Designing a minibinder against a Rhodococcus SecB-like chaperone

A histidine stands at the head of a helix in this site, with a tyrosine, a valine and a loop of the starting binder gathered around it. It belongs to the target, a SecB-like chaperone from an unclassified Rhodococcus, whose sequence here may be just one domain.

Target: MSQIAGIHGVFTNDIRAEAHHPPLDGPFILENNVNVMGQLSGDEMLVTARYVVTATTDDEDYPETAWTVDFKTIGVWELNSDAEGISHEALQSFALGYGVTTLHPYARETVQNLTGRLGYPGATIEILLSPMMGEEDIEIADPDTFEAS

Starting binder, 72 residues: EEYRILRTYEVSPDIELYLLEGEDGKKYVALRAEGGYNLFLYQEYDPDDPDADPNVVYFKNVGVVPIRLIRN

Backbone model:
Amino acid sequence: MSQIAGIHGVFTNDIRAEAHHPPLDGPFILENNVNVMGQLSGDEMLVTARYVVTATTDDEDYPETAWTVDFKTIGVWELNSDAEGISHEALQSFALGYGVTTLHPYARETVQNLTGRLGYPGATIEILLSPMMGEEDIEIADPDTFEAS
Amino acid sequence: EEYRILRTYEVSPDIELYLLEGEDGKKYVALRAEGGYNLFLYQEYDPDDPDADPNVVYFKNVGVVPIRLIRN
Repeated sequence: MSQIAGIHGVFTNDIRAEAHHPPLDGPFILENNVNVMGQLSGDEMLVTARYVVTATTDDEDYPETAWTVDFKTIGVWELNSDAEGISHEALQSFALGYGVTTLHPYARETVQNLTGRLGYPGATIEILLSPMMGEEDIEIADPDTFEAS
Repeated sequence: EEYRILRTYEVSPDIELYLLEGEDGKKYVALRAEGGYNLFLYQEYDPDDPDADPNVVYFKNVGVVPIRLIRN
């Protein structure tokens, strides 16, 4: 039986958006920092992903911060009636596995919208989190192959 | 750095979580999604901390270098 009955909604709040300069020309380096909180309350799960995204000009000597957006994307899920007894590790799995992956497209649209309103070309965050590691940066190994590596 | 896999959760074919123990003894979670991995420091629940809430989890995204995940 799935422990998730459905989603009640997705909300965005605590929105701050600031252009630190009149629109600067790119290219920009984007830093996307996402912190995640999951909270179980009765048969509801609240997942909050706080996005802080900053664009800085690509200039090693004189970098300038062009804009910052800071907001919370919040999802509320209804769990099946037997949600009591969910382990802390299962709460963790849900918050990151279902929660953030569901919320991220909403946050992506929010960043694009907010940065456009600040007078910049709308920015798109492509990767959930920064820094991002590709499969080439990760090795999964068995203990009995430890010495071969 | 090396991380020992304590548990694997498959959320979907394209989304997996790895509960990890780092060489520093701390707990981490790696999220595989969208063709890549993200590593979070998992804040363990400490029942002796008066601010701790067993119904709340918090994950701080951390920067990483190439890593090895060691199967249990």

All structures and binding effects here are computed, not measured, and may be mistaken.

The histidine is H88. At the outset, the binder's strands cover the target helix running from H88 to T101. Its fifth strand pairs with the target strand around V36 and G38, and its sixth with target D137 to A141. Every substitution is made in the binder, on the best design so far, called the incumbent.

1. Does a mutant with Y to K at position 9, Y to H at position 37 and V to T at position 56 gain or lose affinity? It gains predicted affinity and becomes the incumbent. In the fifth strand, T56 keeps valine's shape and packing against target M37 and Q39, while adding a hydrogen bond to Q39. K9, in the first strand, settles against target S93. H37, in the fourth, gives up the tyrosine's packing and backbone bond with target M133. The binder also shifts, so credit cannot be assigned.

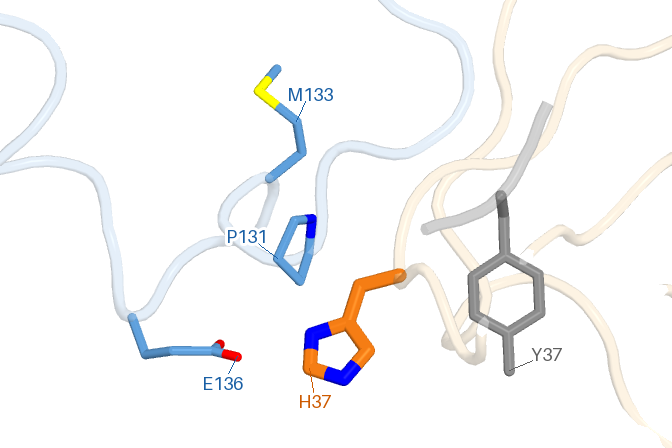
Y to H at position 37 near target P131, M133 and E136, with the old binder laid onto the new pose; old side chains are gray, new ones orange and target residues blue. These views use one predicted model apiece and draw its polar contacts as dashes; the text counts only contacts that most of the models share.

2. Do K to Y at position 9, L to M at position 17 and T to V at position 56 cost anything in binding? Yes, predicted binding falls, and the incumbent stays. V56 lacks the hydroxyl that bonded to target Q39. M17, in the second strand, keeps target S93 but leaves L96, and Y9 only grazes the helix. The pose moves, and any of these substitutions could be responsible.

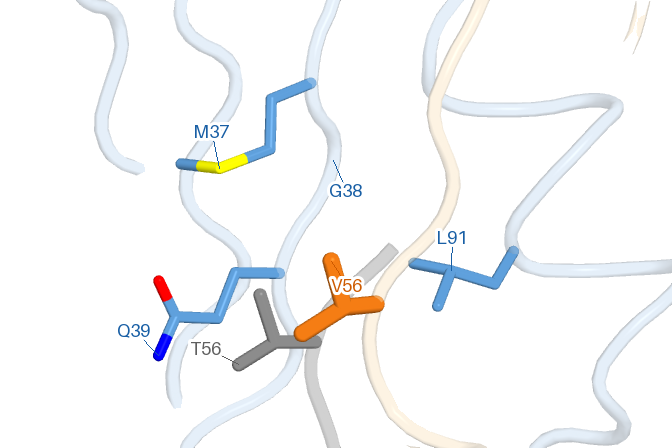
T to V at position 56, with target M37, G38, Q39 and L91.

3. Might L to M at position 17 alone be expected to bind more poorly? Yes, much poorer binding is expected. Methionine again retains target S93 without L96, and as the binder shifts, its V11, I15 and V29 lose helix contacts. A long, flexible side chain may seat this strand less well than a branched one. The larger drop suggests that the other substitutions in mutant 2 together cushion it.

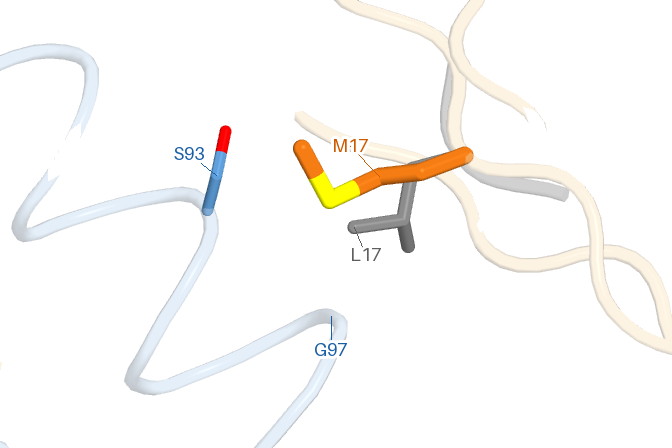
L to M at position 17 near target S93 and G97, with the old binder laid onto the new pose.

4. Is the combination of V to A at position 11, L to V at position 17 and V to P at position 64 harmful or helpful? Helpful, the prediction says, and this mutant becomes the incumbent. A11, in the first strand, still lies against target G97 and Y98 and adds a hydrogen bond from its backbone to Y98. V17 keeps only target S93, so losing the L96 contact cannot by itself explain mutant 3. P64, in a loop, brushes target D137. Smaller side chains may let the sheet settle differently on the helix, though none is tested alone.

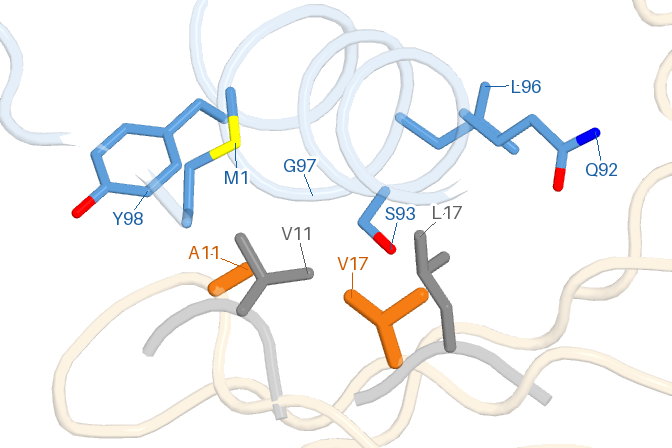
V to A at position 11 and L to V at position 17, with target S93, L96, G97 and Y98.

5. Do A to L at position 11, V to N at position 17 and I to D at position 67 hurt binding? Yes, they hurt predicted binding badly. The pose changes, and none of the new residues holds a lasting contact. In the sixth strand, I67 had packed against target I138 and paired with the backbone of D137 and E139. Aspartate plausibly suits that greasy neighbour poorly, but bulk at 11 or polarity at 17 could matter as much.

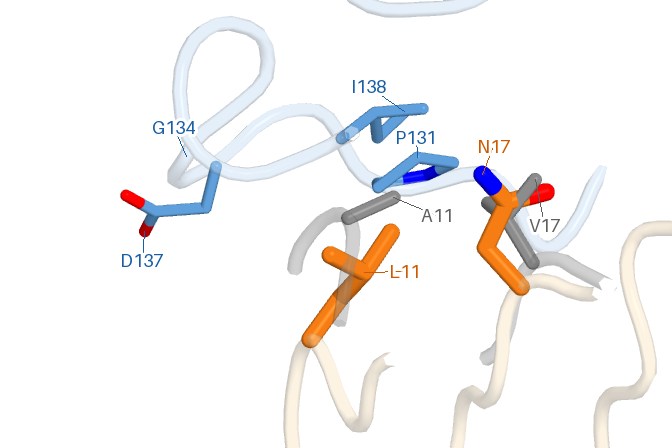
A to L at position 11 and V to N at position 17, with the old binder laid onto the new pose near target P131, G134, D137 and I138.

6. Is there any binding benefit from P to V at position 64? None; it is predicted to be a serious liability. Valine finds target L129, but the binder shifts, its I15 leaving L129 and its N38 losing a hydrogen bond to the backbone of target L128. Since proline hardly touched the target, its value probably lies in stiffening the loop before the sixth strand.

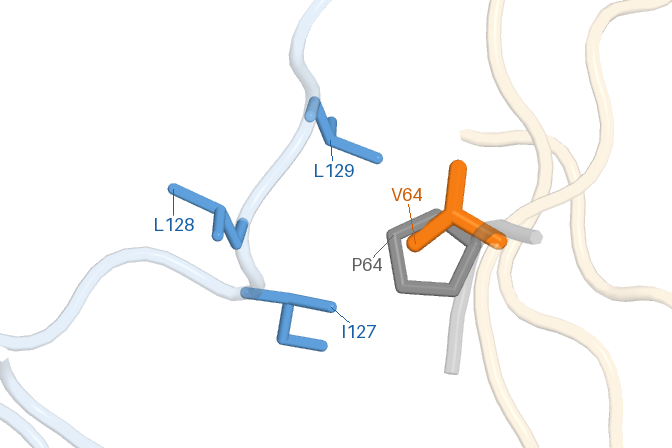
P to V at position 64, with target I127, L128 and L129.

7. Does a mutant with K to E at position 9, R to L at position 68 and R to V at position 71 gain or lose affinity? It loses a great deal of predicted affinity, and no reliable complex emerges. In the incumbent, R68 and R71 form salt bridges with target E139 and D142, while K9 lies near target E89. All these substitutions remove positive charge facing acidic residues, a likely shared cause.

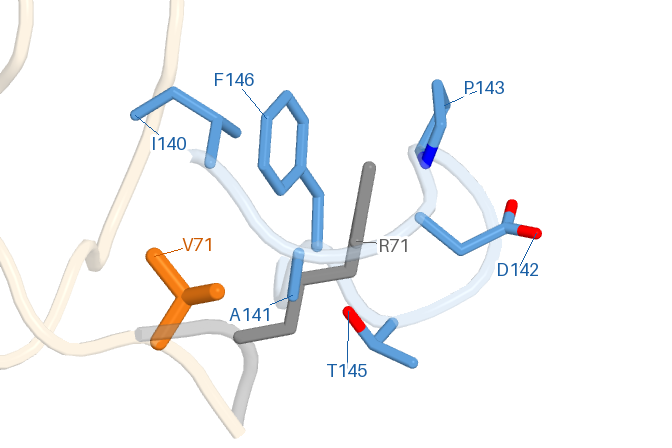
R to V at position 71, with target I140, A141, D142 and P143.

8. Does L to F at position 31 cost anything in binding? Yes, the predicted cost is large. This third-strand residue keeps target L96 and now also reaches T101, L128 and L129. However, binder I15 loses target L129, and binder T56 loses its bond to target Q39. The ring may crowd its neighbours, so touching more of the target need not mean fitting it better.

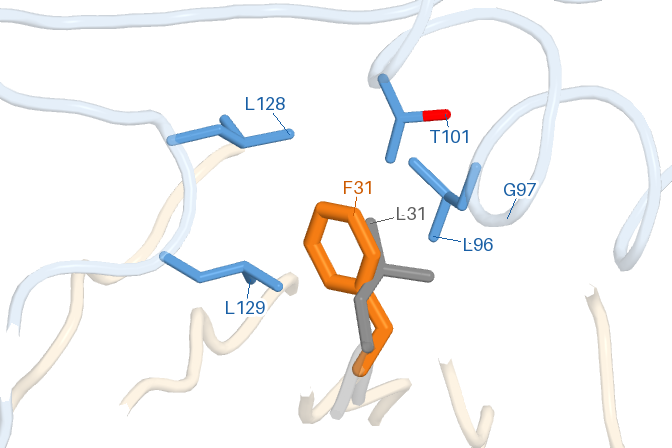
L to F at position 31, with target L96, T101, L128 and L129.

9. Might G to P at position 36 be expected to bind more poorly? Yes, far poorer binding is expected, with no dependable placement on the target. G36 begins the fourth strand and skims target L129, S130 and P131. Proline probably forbids a backbone shape that glycine permits, or needs room that is unavailable.

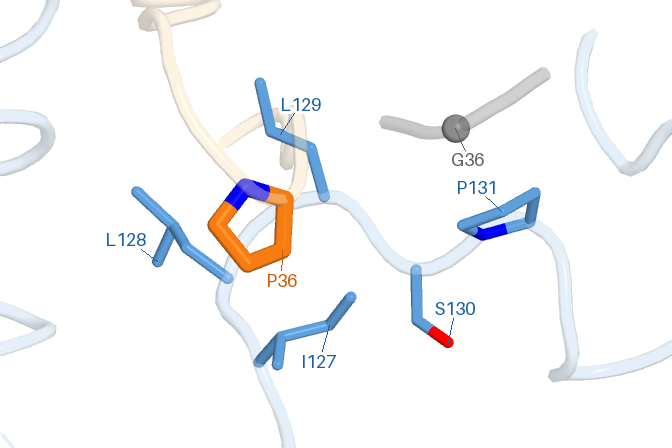
G to P at position 36, laid onto the earlier pose beside target L129, S130 and P131.

10. Is R to E at position 68 harmful or helpful? Very harmful, apparently, as the modelled complex becomes uncertain. The sixth-strand arginine packed against target E139 and formed a salt bridge with it. Glutamate presumably turns attraction into repulsion along an already acidic stretch, in keeping with mutant 7.

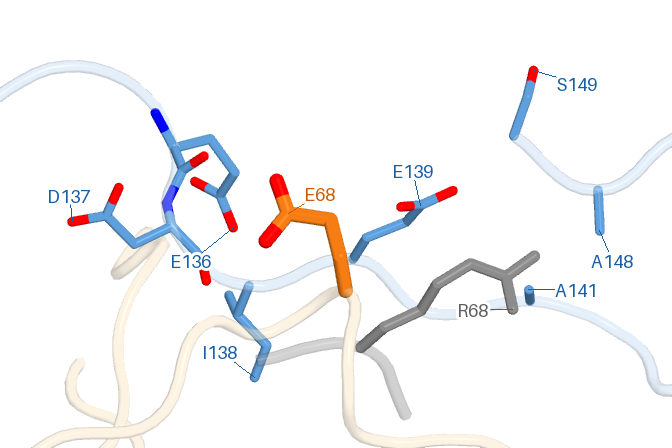
R to E at position 68, laid onto the earlier pose beside target E136, D137 and E139.

11. Does L to F at position 19 hurt binding? Yes, predicted binding suffers greatly. This second-strand residue moves from target E89 to Q92, and binder N38, Y42 and T56 lose their hydrogen bonds to target L128, H88 and Q39, respectively. The larger ring seems to disturb the fit well beyond its own position.

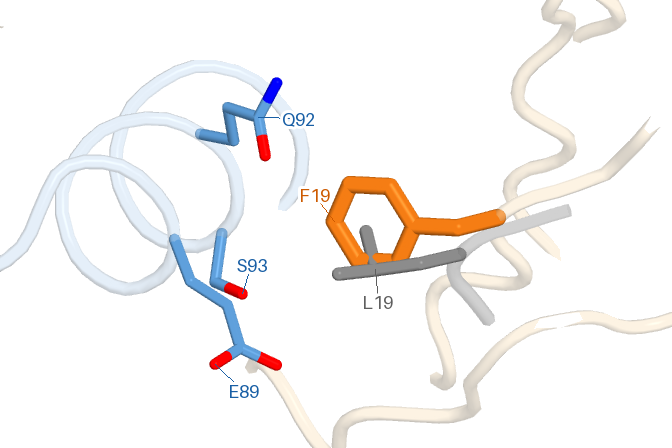
L to F at position 19, with target E89, Q92 and S93.

12. Is there any binding benefit from G to L at position 35, G to P at position 36 and I to F at position 67? None; they are a major predicted liability, leaving no credible pose. Both glycines lay close to the target loop around S130 and P131, and I67 rested on target I138. Proline at 36 is already damaging alone, so little can be learned about the other two.

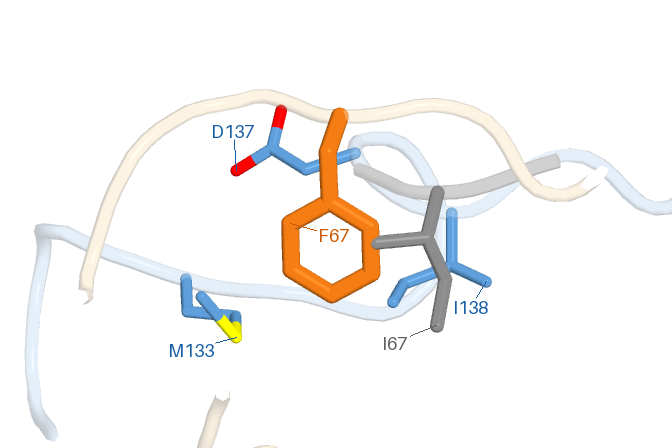
I to F at position 67, with target M133, D137 and I138.

13. Does a mutant with Y to I at position 58, L to E at position 69 and R to Y at position 71 gain or lose affinity? Its predicted affinity drops sharply. I58, in the fifth strand, only grazes target M37, where tyrosine packed. As the pose shifts, E69 and Y71 come away, losing packing on target I140, backbone pairing and the salt bridge to D142. Putting an acid in place of a packed leucine is a plausible cause, though it is not isolated.

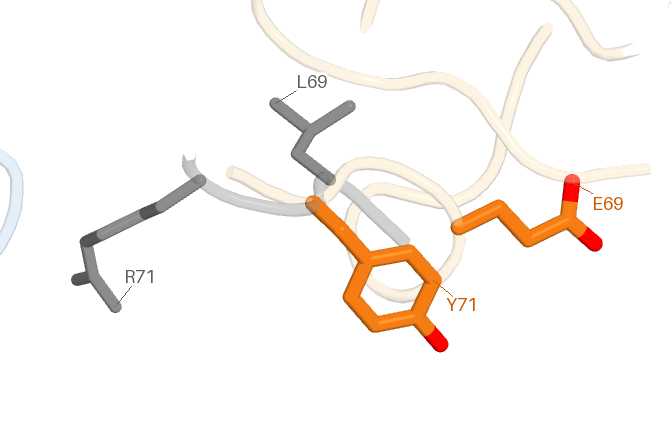
L to E at position 69 and R to Y at position 71, with the old binder laid onto the new pose and no target residue near enough to draw.

14. Does Y to H at position 45 cost anything in binding? Yes, much predicted binding is lost. The loop tyrosine lay against target H88, which the smaller, more polar histidine does not steadily touch. Binder V17 and T56 also lose contacts with target S93 and Q39. The local change does not readily explain those distant losses.

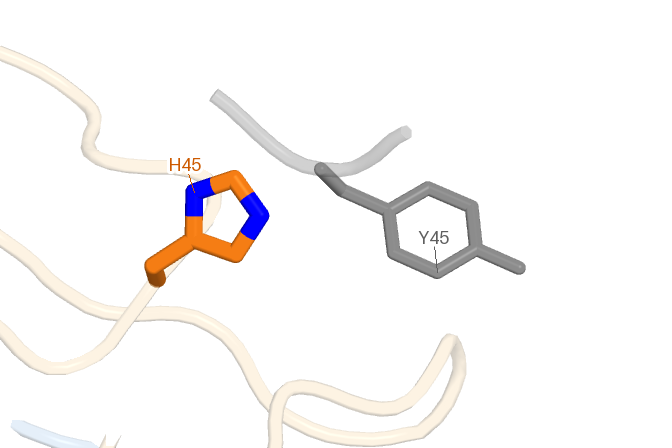
Y to H at position 45, with the old binder laid onto the new pose and no target residue near enough to draw.

15. Might I to E at position 15, V to A at position 29 and P to E at position 66 be expected to bind more poorly? Yes, far poorer binding is expected, and the binder cannot be placed with confidence. I15, in the second strand, covered target T101 and L129; V29, in the third, met target L96; and loop residue P66 bordered target D137. Lost hydrophobic packing and added acid near acid could both contribute.

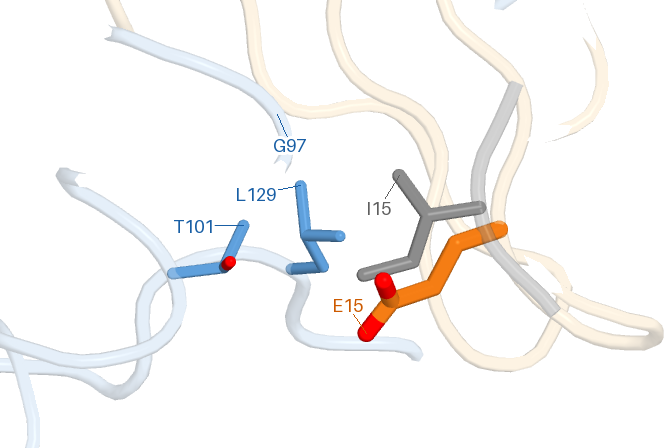
I to E at position 15, laid onto the earlier pose beside target G97, T101 and L129.

16. Is K to Y at position 9 harmful or helpful? Helpful, by prediction, and this mutant becomes the incumbent. Lysine only brushed target E89, A90 and S93, whereas tyrosine packs against A90 and S93. Its flat ring likely covers these small helix residues better. The starting tyrosine thus returns in new surroundings, showing how a substitution can be misjudged in company, as in mutant 2.

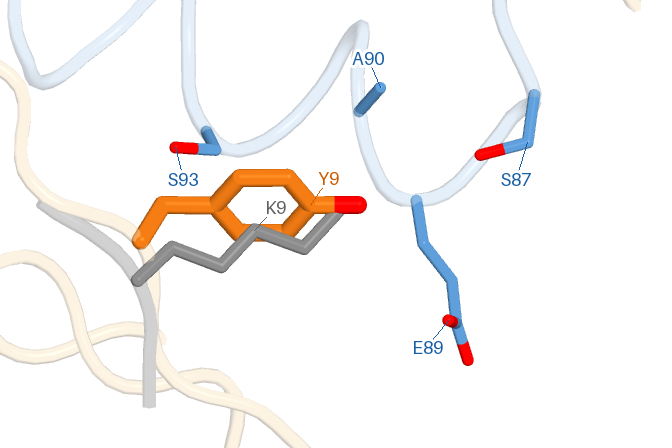
K to Y at position 9, with target S87, E89, A90 and S93.

17. Do A to L at position 11, R to I at position 32 and L to A at position 69 hurt binding? Yes, severely, according to the prediction, which yields no trustworthy complex. A11 sat against target G97 and Y98, where leucine may be too large. R32, in the third strand, packed on target I138, and L69 on I138 and I140, which alanine would probably cover poorly. The effects cannot be separated.

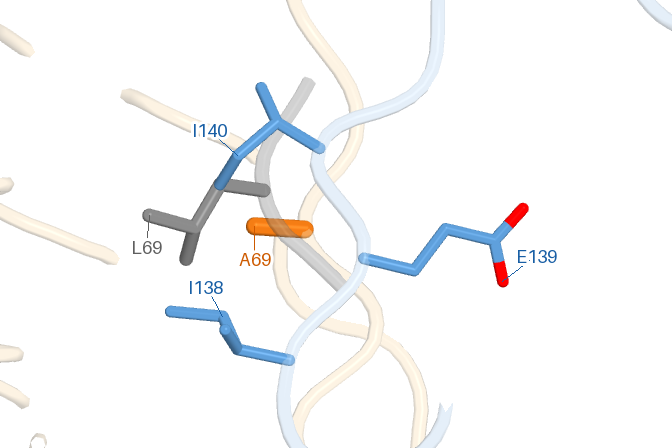
L to A at position 69, with target I138, E139 and I140.

18. Is there any binding benefit from R to M at position 7, Y to F at position 9 and P to A at position 13? None; the predicted penalty is heavy and the pose is unresolved. Methionine cannot replace the first-strand salt bridge from R7 to target E89, which makes it a reasonable suspect. Yet F9 also lacks tyrosine's hydroxyl, and A13 may loosen a loop that had no lasting target contact.

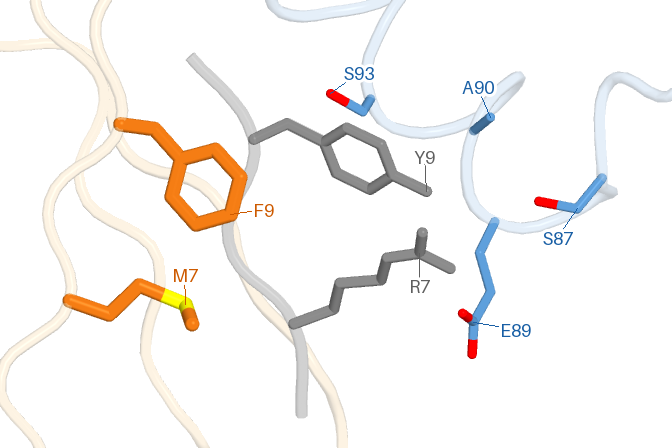
Y to F at position 9 and R to M at position 7, laid onto the earlier pose beside target E89, A90 and S93.

19. Does a mutant with L to W at position 31, G to V at position 36 and F to I at position 59 gain or lose affinity? It loses predicted affinity by a wide margin, without a convincing pose. L31 packed against target L96 and L129, G36 skimmed the target loop, and fifth-strand F59 spanned target V36, Q92 and L96. Crowding at 31 or 36 would agree with mutants 8 and 9, while isoleucine may underfill the space at 59.

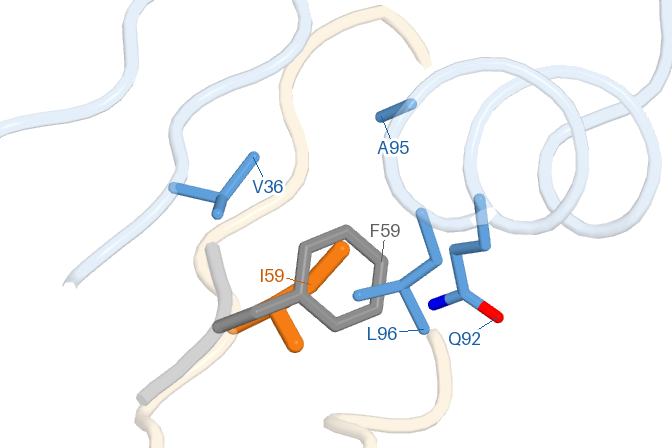
F to I at position 59, with target V36, Q92, A95 and L96.

The best design overall is mutant 16, with a confidently modelled interface and much better predicted binding than the start. It carries V to A at position 11, L to V at position 17, Y to H at position 37, V to T at position 56 and V to P at position 64.

Final binder: EEYRILRTYEASPDIEVYLLEGEDGKKYVALRAEGGHNLFLYQEYDPDDPDADPNTVYFKNVGPVPIRLIRN

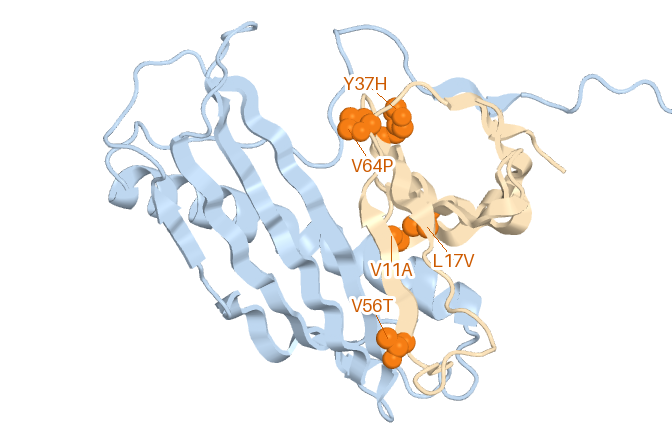
The whole final complex, with the target pale blue, the binder pale orange and side chains that differ from the start as orange spheres.

What does this target want from a binder? The predictions favor a closely fitted sheet over its helix, with strand pairing on either side. Binder V29, L31, F40 and F59 supply hydrophobic cover for target L96, and I15 reaches T101 and L129. Tyrosine at 9 suits target A90 and S93, and tyrosine is preferred to histidine at 45, near H88. Small A11 and branched V17 accompany the gains, as does T56 with its hydrogen bond to target Q39, though none is tested alone.

Along the target's acidic tail, the predictions favor hydrophobic residues at binder 67 and 69 for target I138 and I140, and arginines at 68 and 71 for E139 and D142. The clearest evidence is at 68. Binder R7 similarly complements target E89. Glycine at 36 and proline at 64 appear to preserve useful backbone shapes.

The predictions argue against phenylalanine at 19 or 31, methionine at 17, proline at 36, valine at 64 and an acid at 68. Less certainly, they discourage bulk at 11 and charged residues at the hydrophobic positions 15, 67 and 69.